How do you hold on to a surface made largely of leucine, isoleucine and proline? Such side chains offer no hydrogen bonds, so a binder has to match their shape while accommodating the polar groups among them. That is the problem posed by this site on a YokE-like PH domain-containing protein. All the structures and binding effects that follow are computed, and it would take experiments to confirm them.

Here is the target: MNAKRRRLFLAALDPLLEPGERVEVTTIVGLSSVSVRRTAAFAAASALLSGGAMAVVPTPTPMYLAMTDRRFFVFRANPHFARPEEHLMTIPRAGLVRTAIKERLLNSSFVVSSPYDQQGLKIIFPLISRRERHLIAAALPVAA

And here is the starting design, a 72-residue minibinder: MSEYEKKLYRKIEKALNRILDKSGFKFSDEERRRIVKEGADQMMEGIFIFPGHIGIFFKLLPKAFIDWVKRR

This is the structural model for those sequences.
């Protein structure tokens, strides 16, 4: 994630953070807007959806992902502009589990789930974000 | 598939075949075709999700593809 994108993402996160909440990881990932919408519904409206009547498609698109010491934040990313688009979701980190990491040629992925969303959220990490993937994966227990 | 996507796919196939030619791996013609198809499909998928990374993907491809073939 380049320095300008990271700076603008941190600026968008700052008013949403709780006192003492610390951002641990920021990255670009691939997420399906269908999966984000489903997960946000289970998180009891902890995310605000803005933007118009955009088509909801299952195909993964670029998103900004942040992990804090307490929560995950998802914003839509724009391929042309560094400024984050809509804030799509915020979910608590506690209680989340993940699958084993699946390695593909140019990316890797795992599914994050909870007792309330067993279908989960598939997060796709580009090859260049391997360190960020490692940090996030280390913070999440593997599902039994 | 667009004409751009078809041209990109063929470029990827050529690159993957060149990497295998230099690798020393021994594959039957059928295994080679399957590996190249799977690799090209996955590279197209990665480019589709992260189109701004296409240049870096090609730079990393020789090492990434060999590592991926070894893990199969």
């Amino acid at each position: 994630m380049n320095a300008k994108r990271r700076r603008l993402f941190l600026a968008a996160l700052d008013p949403l953070l709780e006192p003492g909440e610390r951002v641990e990881v920021t990255t670009i990932v691939g997420l399906s807007s269908v999966s984000v919408r489903r997960t946000a519904a289970f998180a009891a409206a902890s995310a605000l959806l803005s933007g118009g009547a955009m088509a909801v498609v299952p195909t993964p698109t670029p998103m900004y992902l942040a992990m804090t010491d307490r929560r995950f934040f998802v914003f839509r990313a724009n391929p042309h502009f560094a400024r984050p688009e809509e804030h799509l979701m915020t979910i608590p980190r506690a209680g989340l589990v993940r699958t084993a990491i699946k390695e593909r040629l140019l990316n890797s992925s795992f599914v994050v789930s909870s007792p309330y969303d067993q279908q989960g959220l598939k997060i796709i990490f580009p090859l260049i974000s391997r360190r960020e993937r490692h940090l996030i994966a280390a913070a999440l227990p593997v599902a039994a | 598939m667009s004409e751009y996507e078809k041209k990109l796919y063929r470029k990827i196939e050529k690159a993957l075949n060149r990497i295998l030619d230099k690798s020393g791996f021994k594959f039957s013609d059928e295994e080679r075709r399957r590996i190249v198809k799977e690799g090209a499909d996955q590279m197209m998928e990665g480019i589709f999700i992260f189109p701004g990374h296409i240049g870096i993907f090609f730079k990393l491809l020789p090492k990434a593809f060999i590592d991926w073939v070894k893990r199969r």

The binder brings its second and third helices, and the loop between them, against the target's strands and loops. Each mutant carries one replacement in the binder, made on the best design so far and compared with it.

What is your best estimate: does F50Y strengthen, weaken or preserve binding? It weakens it greatly, by this prediction. From the binder's loop, F50 lies against the target's I28, V29, G30, I124 and P126. Tyrosine keeps only P126 and hydrogen-bonds to the backbone of target L127, and the pose shifts. The added hydroxyl probably cannot be accommodated where the plain ring sits.

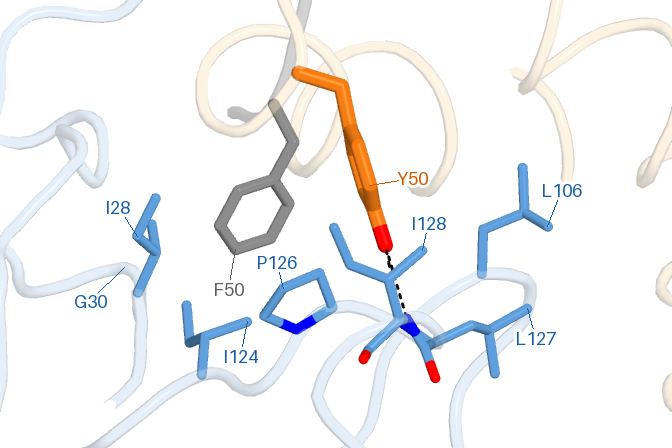
F50Y near target I28, G30, P126 and L127, with the old side chain gray, the new one orange and target residues blue. The close-ups each come from a single predicted structure, whose polar contacts are dashed; some don't hold up in repeat predictions, and the text doesn't count them.

Is the interaction likely to be reinforced by G46D? Yes, it is predicted to be reinforced. In the second helix, glycine only grazes the target's L106 and N107, whereas aspartate rests against N107 and hydrogen-bonds to it. Binder R71 also gains a hydrogen bond to the backbone of target R104, though binder I49 loses target I124. The gains apparently outweigh the loss, and we carry G46D forward.

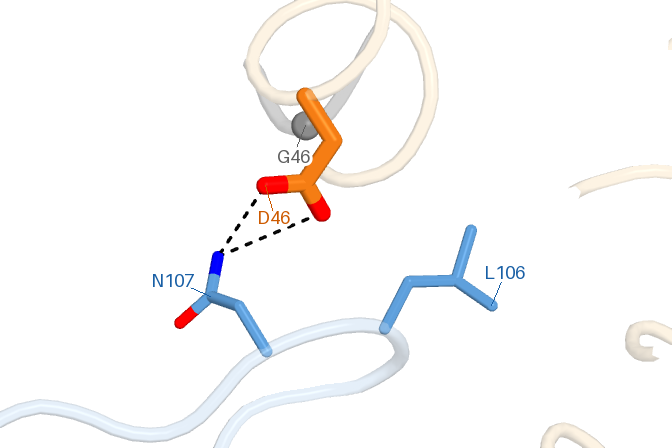
G46D beside target L106 and N107.

How would F50E change the binder's engagement with the target? It sharply weakens predicted engagement. The ring's contacts with target V29, G30 and P126 give way to contacts with I28 and I128, and the binder moves. A carboxylate is presumably too costly to strip of water on this nonpolar patch.

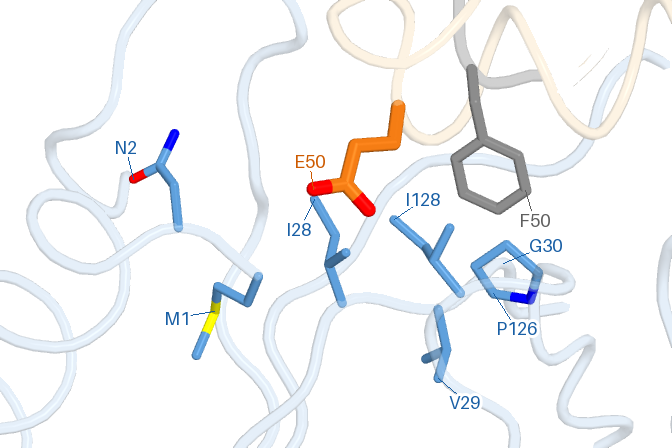
F50E with target I28, V29, G30, P126 and I128.

Would you expect R34K to strengthen, weaken or preserve binding? It roughly preserves it, by this estimate. Neither side chain makes lasting contact with the target from this part of the second helix, and the charge is the same. We keep R34.

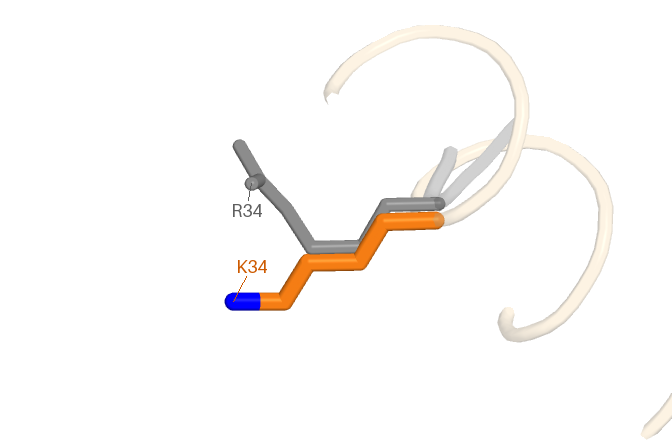
R34K, with no target residue near enough to draw.

Is F50L likely to reinforce the interaction? No, the prediction is that it badly undermines it. Leucine keeps target P126 but trades V29 and G30 for I28 and I128, while binder I56 loses its contact with I128. Being hydrophobic seems insufficient here without the flat shape of phenylalanine.

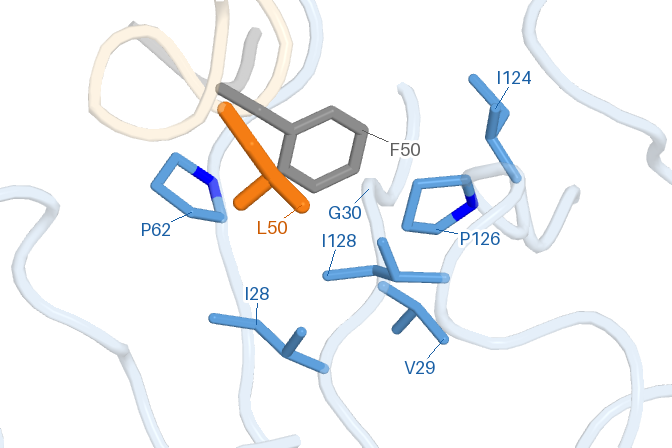
F50L among target I28, V29, G30, P126 and I128.

What would I49D do to engagement? It weakens modelled engagement severely. I49, in the second helix, leans on the target's P60, a natural pairing of nonpolar surfaces. The mutant cannot be placed reliably, so we can only suspect that a charge suits that spot poorly.

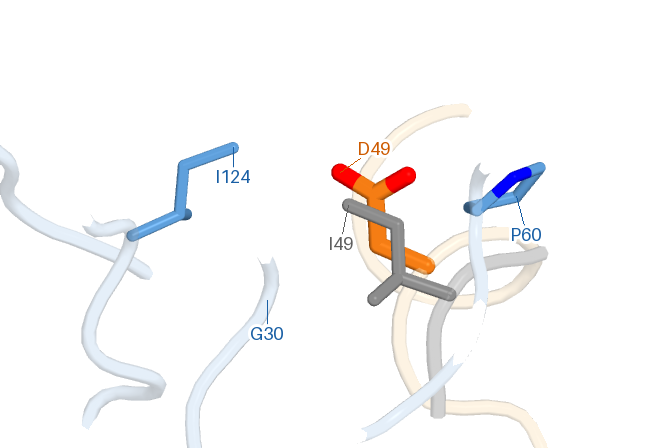
I49D with target G30, P60 and I124.

Does L61M, by your estimate, strengthen, weaken or preserve binding? It is predicted to weaken it greatly. L61 in the third helix touches target L105, while methionine finds no stable contact. The flexible chain may fill the space less well, though that hardly explains so large an effect.

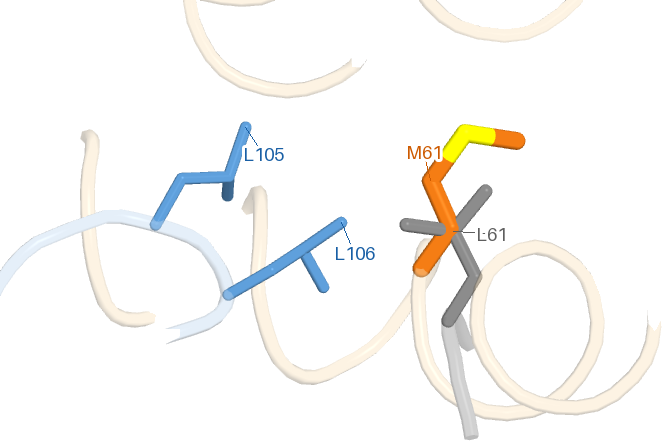
L61M near target L105 and L106.

Should we expect E45W to reinforce the interaction? No, it is expected to undermine it heavily. E45, on the second helix, forms a salt bridge with target R104. Tryptophan gives that up to lie against target P60 and I124, and the new nonpolar contact apparently cannot replace the charge pair.

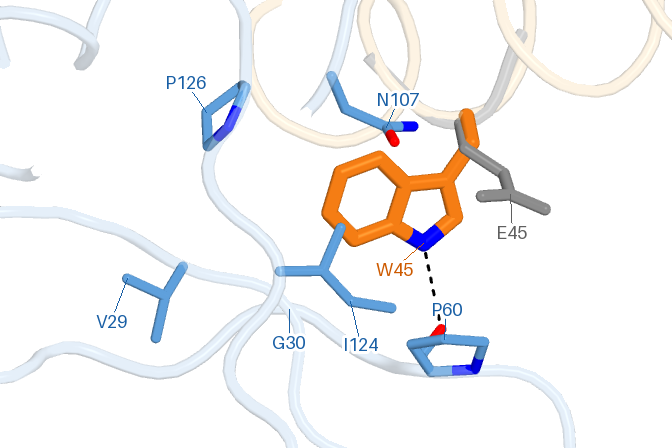
E45W near target P60 and I124, with the old binder laid onto the new pose.

How would H53L alter engagement with the target? It strengthens predicted engagement. In the best design so far, this loop histidine has no settled contact with the target. Leucine nestles against target P126 and I128, and binder F57 now reaches P126 too. A nonpolar side chain plausibly suits these neighbours better, and H53L joins G46D from here on.

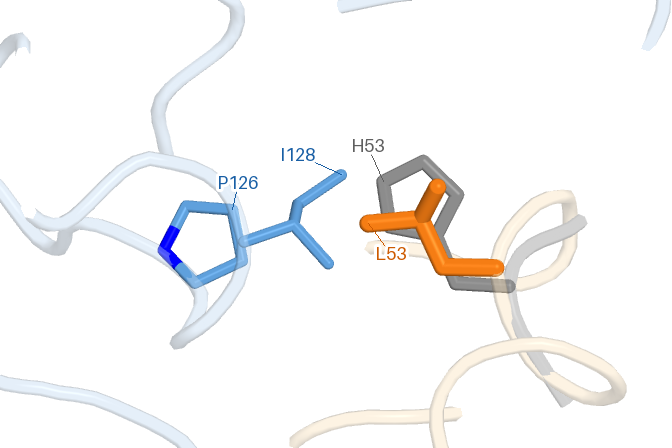
H53L beside target P126 and I128.

What is your estimate for I54E: stronger, weaker or preserved binding? About preserved, according to the prediction. This third-helix position has no persistent target contact before or after, which probably explains why it accepts a charge. I54 stays.

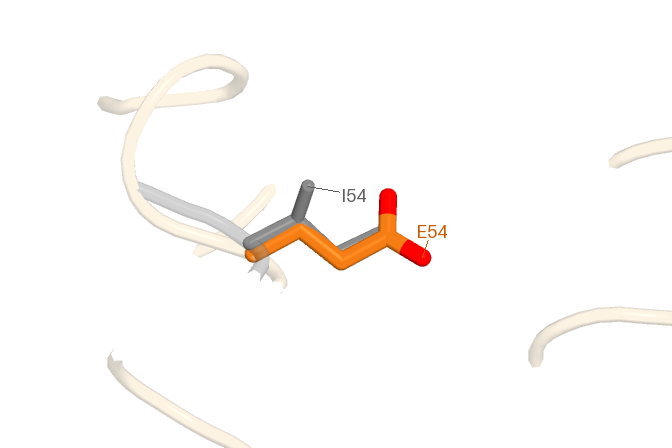
I54E, with no target residue within drawing range.

Is the interaction likely to gain from I49F? No, it is predicted to suffer greatly. Phenylalanine keeps the contact with target P60 and adds I124, which binder F50 now touches as well. These contacts do not explain the outcome, and they warn us that touching more need not mean fitting better.

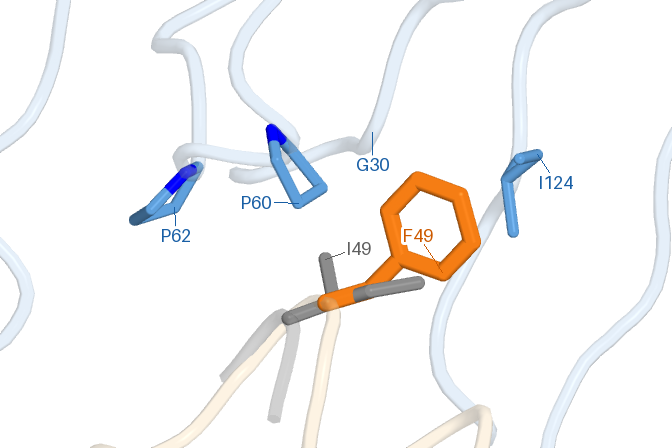
I49F with target G30, P60, P62 and I124.

How would engagement respond to Q42V? It weakens markedly in the prediction. From the second helix, Q42 lies along target R104 and L105 and hydrogen-bonds to the L105 backbone. Valine keeps only nonpolar contact with L105. Glutamine's reach and amide seem to matter, even though binder D46 picks up a hydrogen bond to the backbone of target L106 in the mutant.

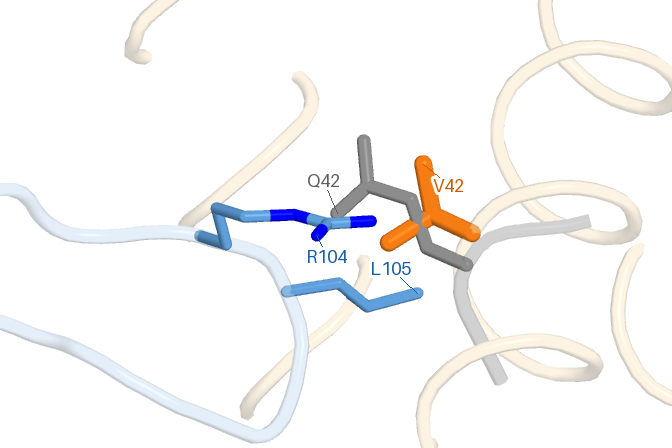
Q42V beside target R104 and L105.

Can you estimate whether F65N strengthens, weakens or preserves binding? It weakens it greatly, by this estimate. F65 in the third helix presses against target L105. With asparagine there is no trustworthy pose to inspect, but a small polar side chain could cost both that contact and some of the binder's own packing.

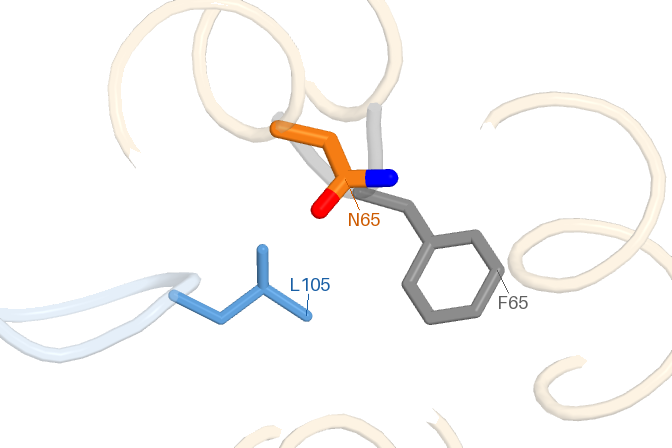
F65N near target L105.

Is L61Y likely to reinforce the interaction? No, the modelled interaction is much weaker. At this stage L61 only brushes target L105 and L106, whereas tyrosine reaches L127 and I128. Other contacts rearrange: binder D46 leaves target N107 for a salt bridge with R104, and binder Q42 and F57 lose their packing against target L105 and P126, respectively. The larger ring may disturb how the whole binder sits.

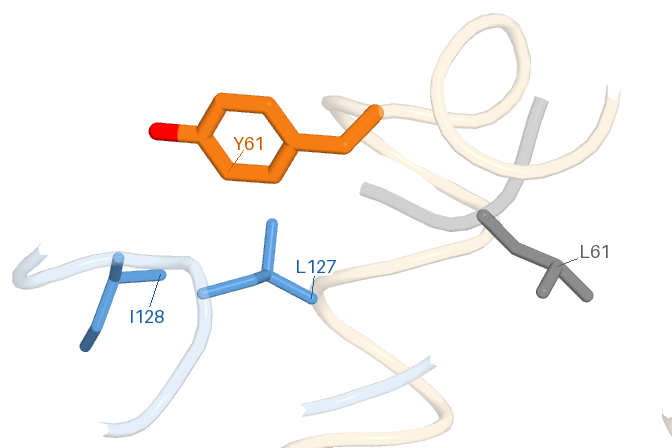
L61Y near target L127 and I128, with the old binder superimposed on the new pose.

What change in engagement would L53K bring? It weakens predicted engagement. Lysine still touches target I128, but both it and binder F57 are now out of contact with P126. Its positive charge also lands near target R5, so repulsion may add to the lost packing.

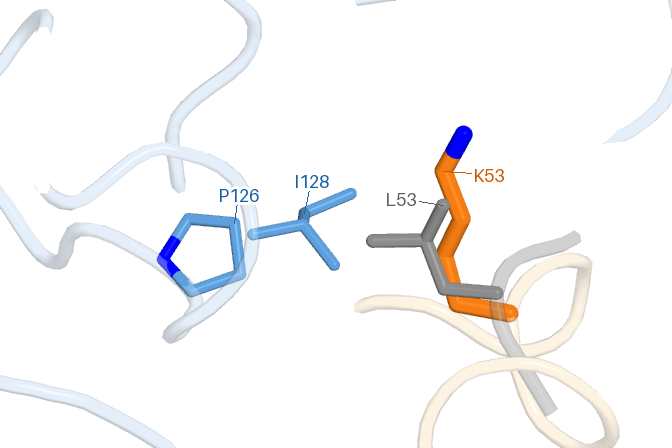
L53K with target P126 and I128.

Would you estimate that D46L strengthens, weakens or preserves binding? It more or less preserves it, as computed. Leucine lies against target L106 and N107 as aspartate does, without the hydrogen bond. Binder F50 loses target G30, but binder I49, L61 and A64 gain target P62, L105 and L106, respectively. Extra packing may offset the losses, and we retain D46.

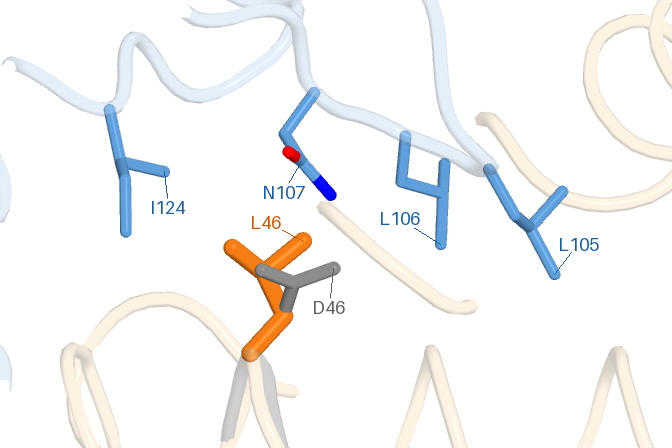
D46L among target L105, L106, N107 and I124.

Is the interaction likely to be reinforced by W68F? No, it is predicted to stay much as it is. Either ring meets target L105 from the third helix, so the smaller one appears sufficient. New contacts from binder L61 to target L105 and binder R71 to target E103 bring no clear benefit, and W68 remains.

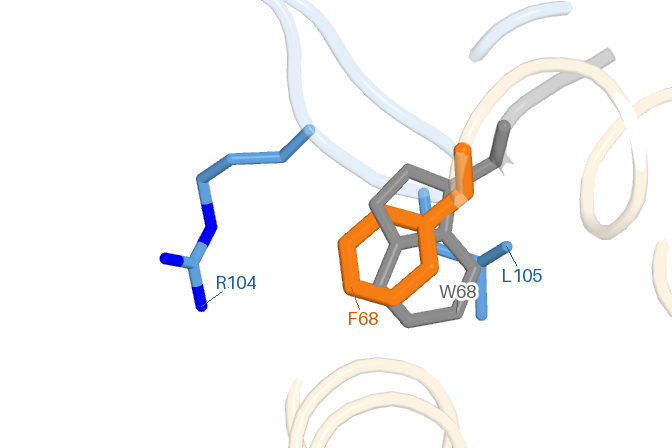
W68F beside target R104 and L105.

How would D46E change the binder's engagement? It weakens it, by this prediction. Glutamate keeps the contacts with target L106 and N107, hydrogen bond included, yet binder L53 and F57 both lose target P126. Perhaps making the same bond with a longer side chain nudges the binder away from that patch.

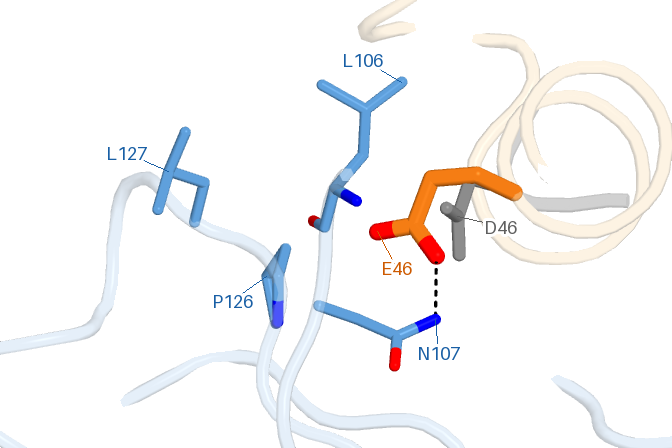
D46E with target L106, N107, P126 and L127.

The best design overall therefore carries G46D and H53L. It is predicted to be far better than the start, and its interface is modelled with confidence.

Here is its sequence: MSEYEKKLYRKIEKALNRILDKSGFKFSDEERRRIVKEGADQMMEDIFIFPGLIGIFFKLLPKAFIDWVKRR

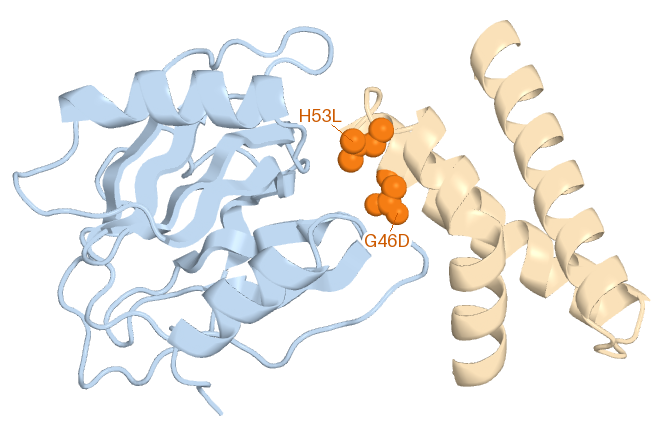
The whole final complex, with the target pale blue, the binder pale orange and the side chains changed by G46D and H53L as orange spheres.

So what does this target want from a binder? The predictions favor closely fitted nonpolar side chains: phenylalanine at binder position 50 against target V29, G30 and P126, isoleucine at 49 against target P60, and leucine at 53 against target P126 and I128. Near target L105, they favor keeping binder L61 and F65, with either tryptophan or phenylalanine at 68. Binder M43, P51, I56, F57 and L60 also contribute nonpolar contacts, though no mutant tests them.

Alongside that packing, the predictions favor polar partners for the target's stretch from R104 to N107: binder Q42 for the L105 backbone, binder E45 for the R104 charge, and binder D46 for N107, although leucine does about as well at 46. They disfavor charge at binder positions 50 and 53, aspartate at 49, glycine or glutamate at 46, and bulky rings at 45, 49 and 61. Positions away from the target, such as 34 and 54, accept the replacements tried, but at the interface even an added hydroxyl or methylene can lower predicted binding.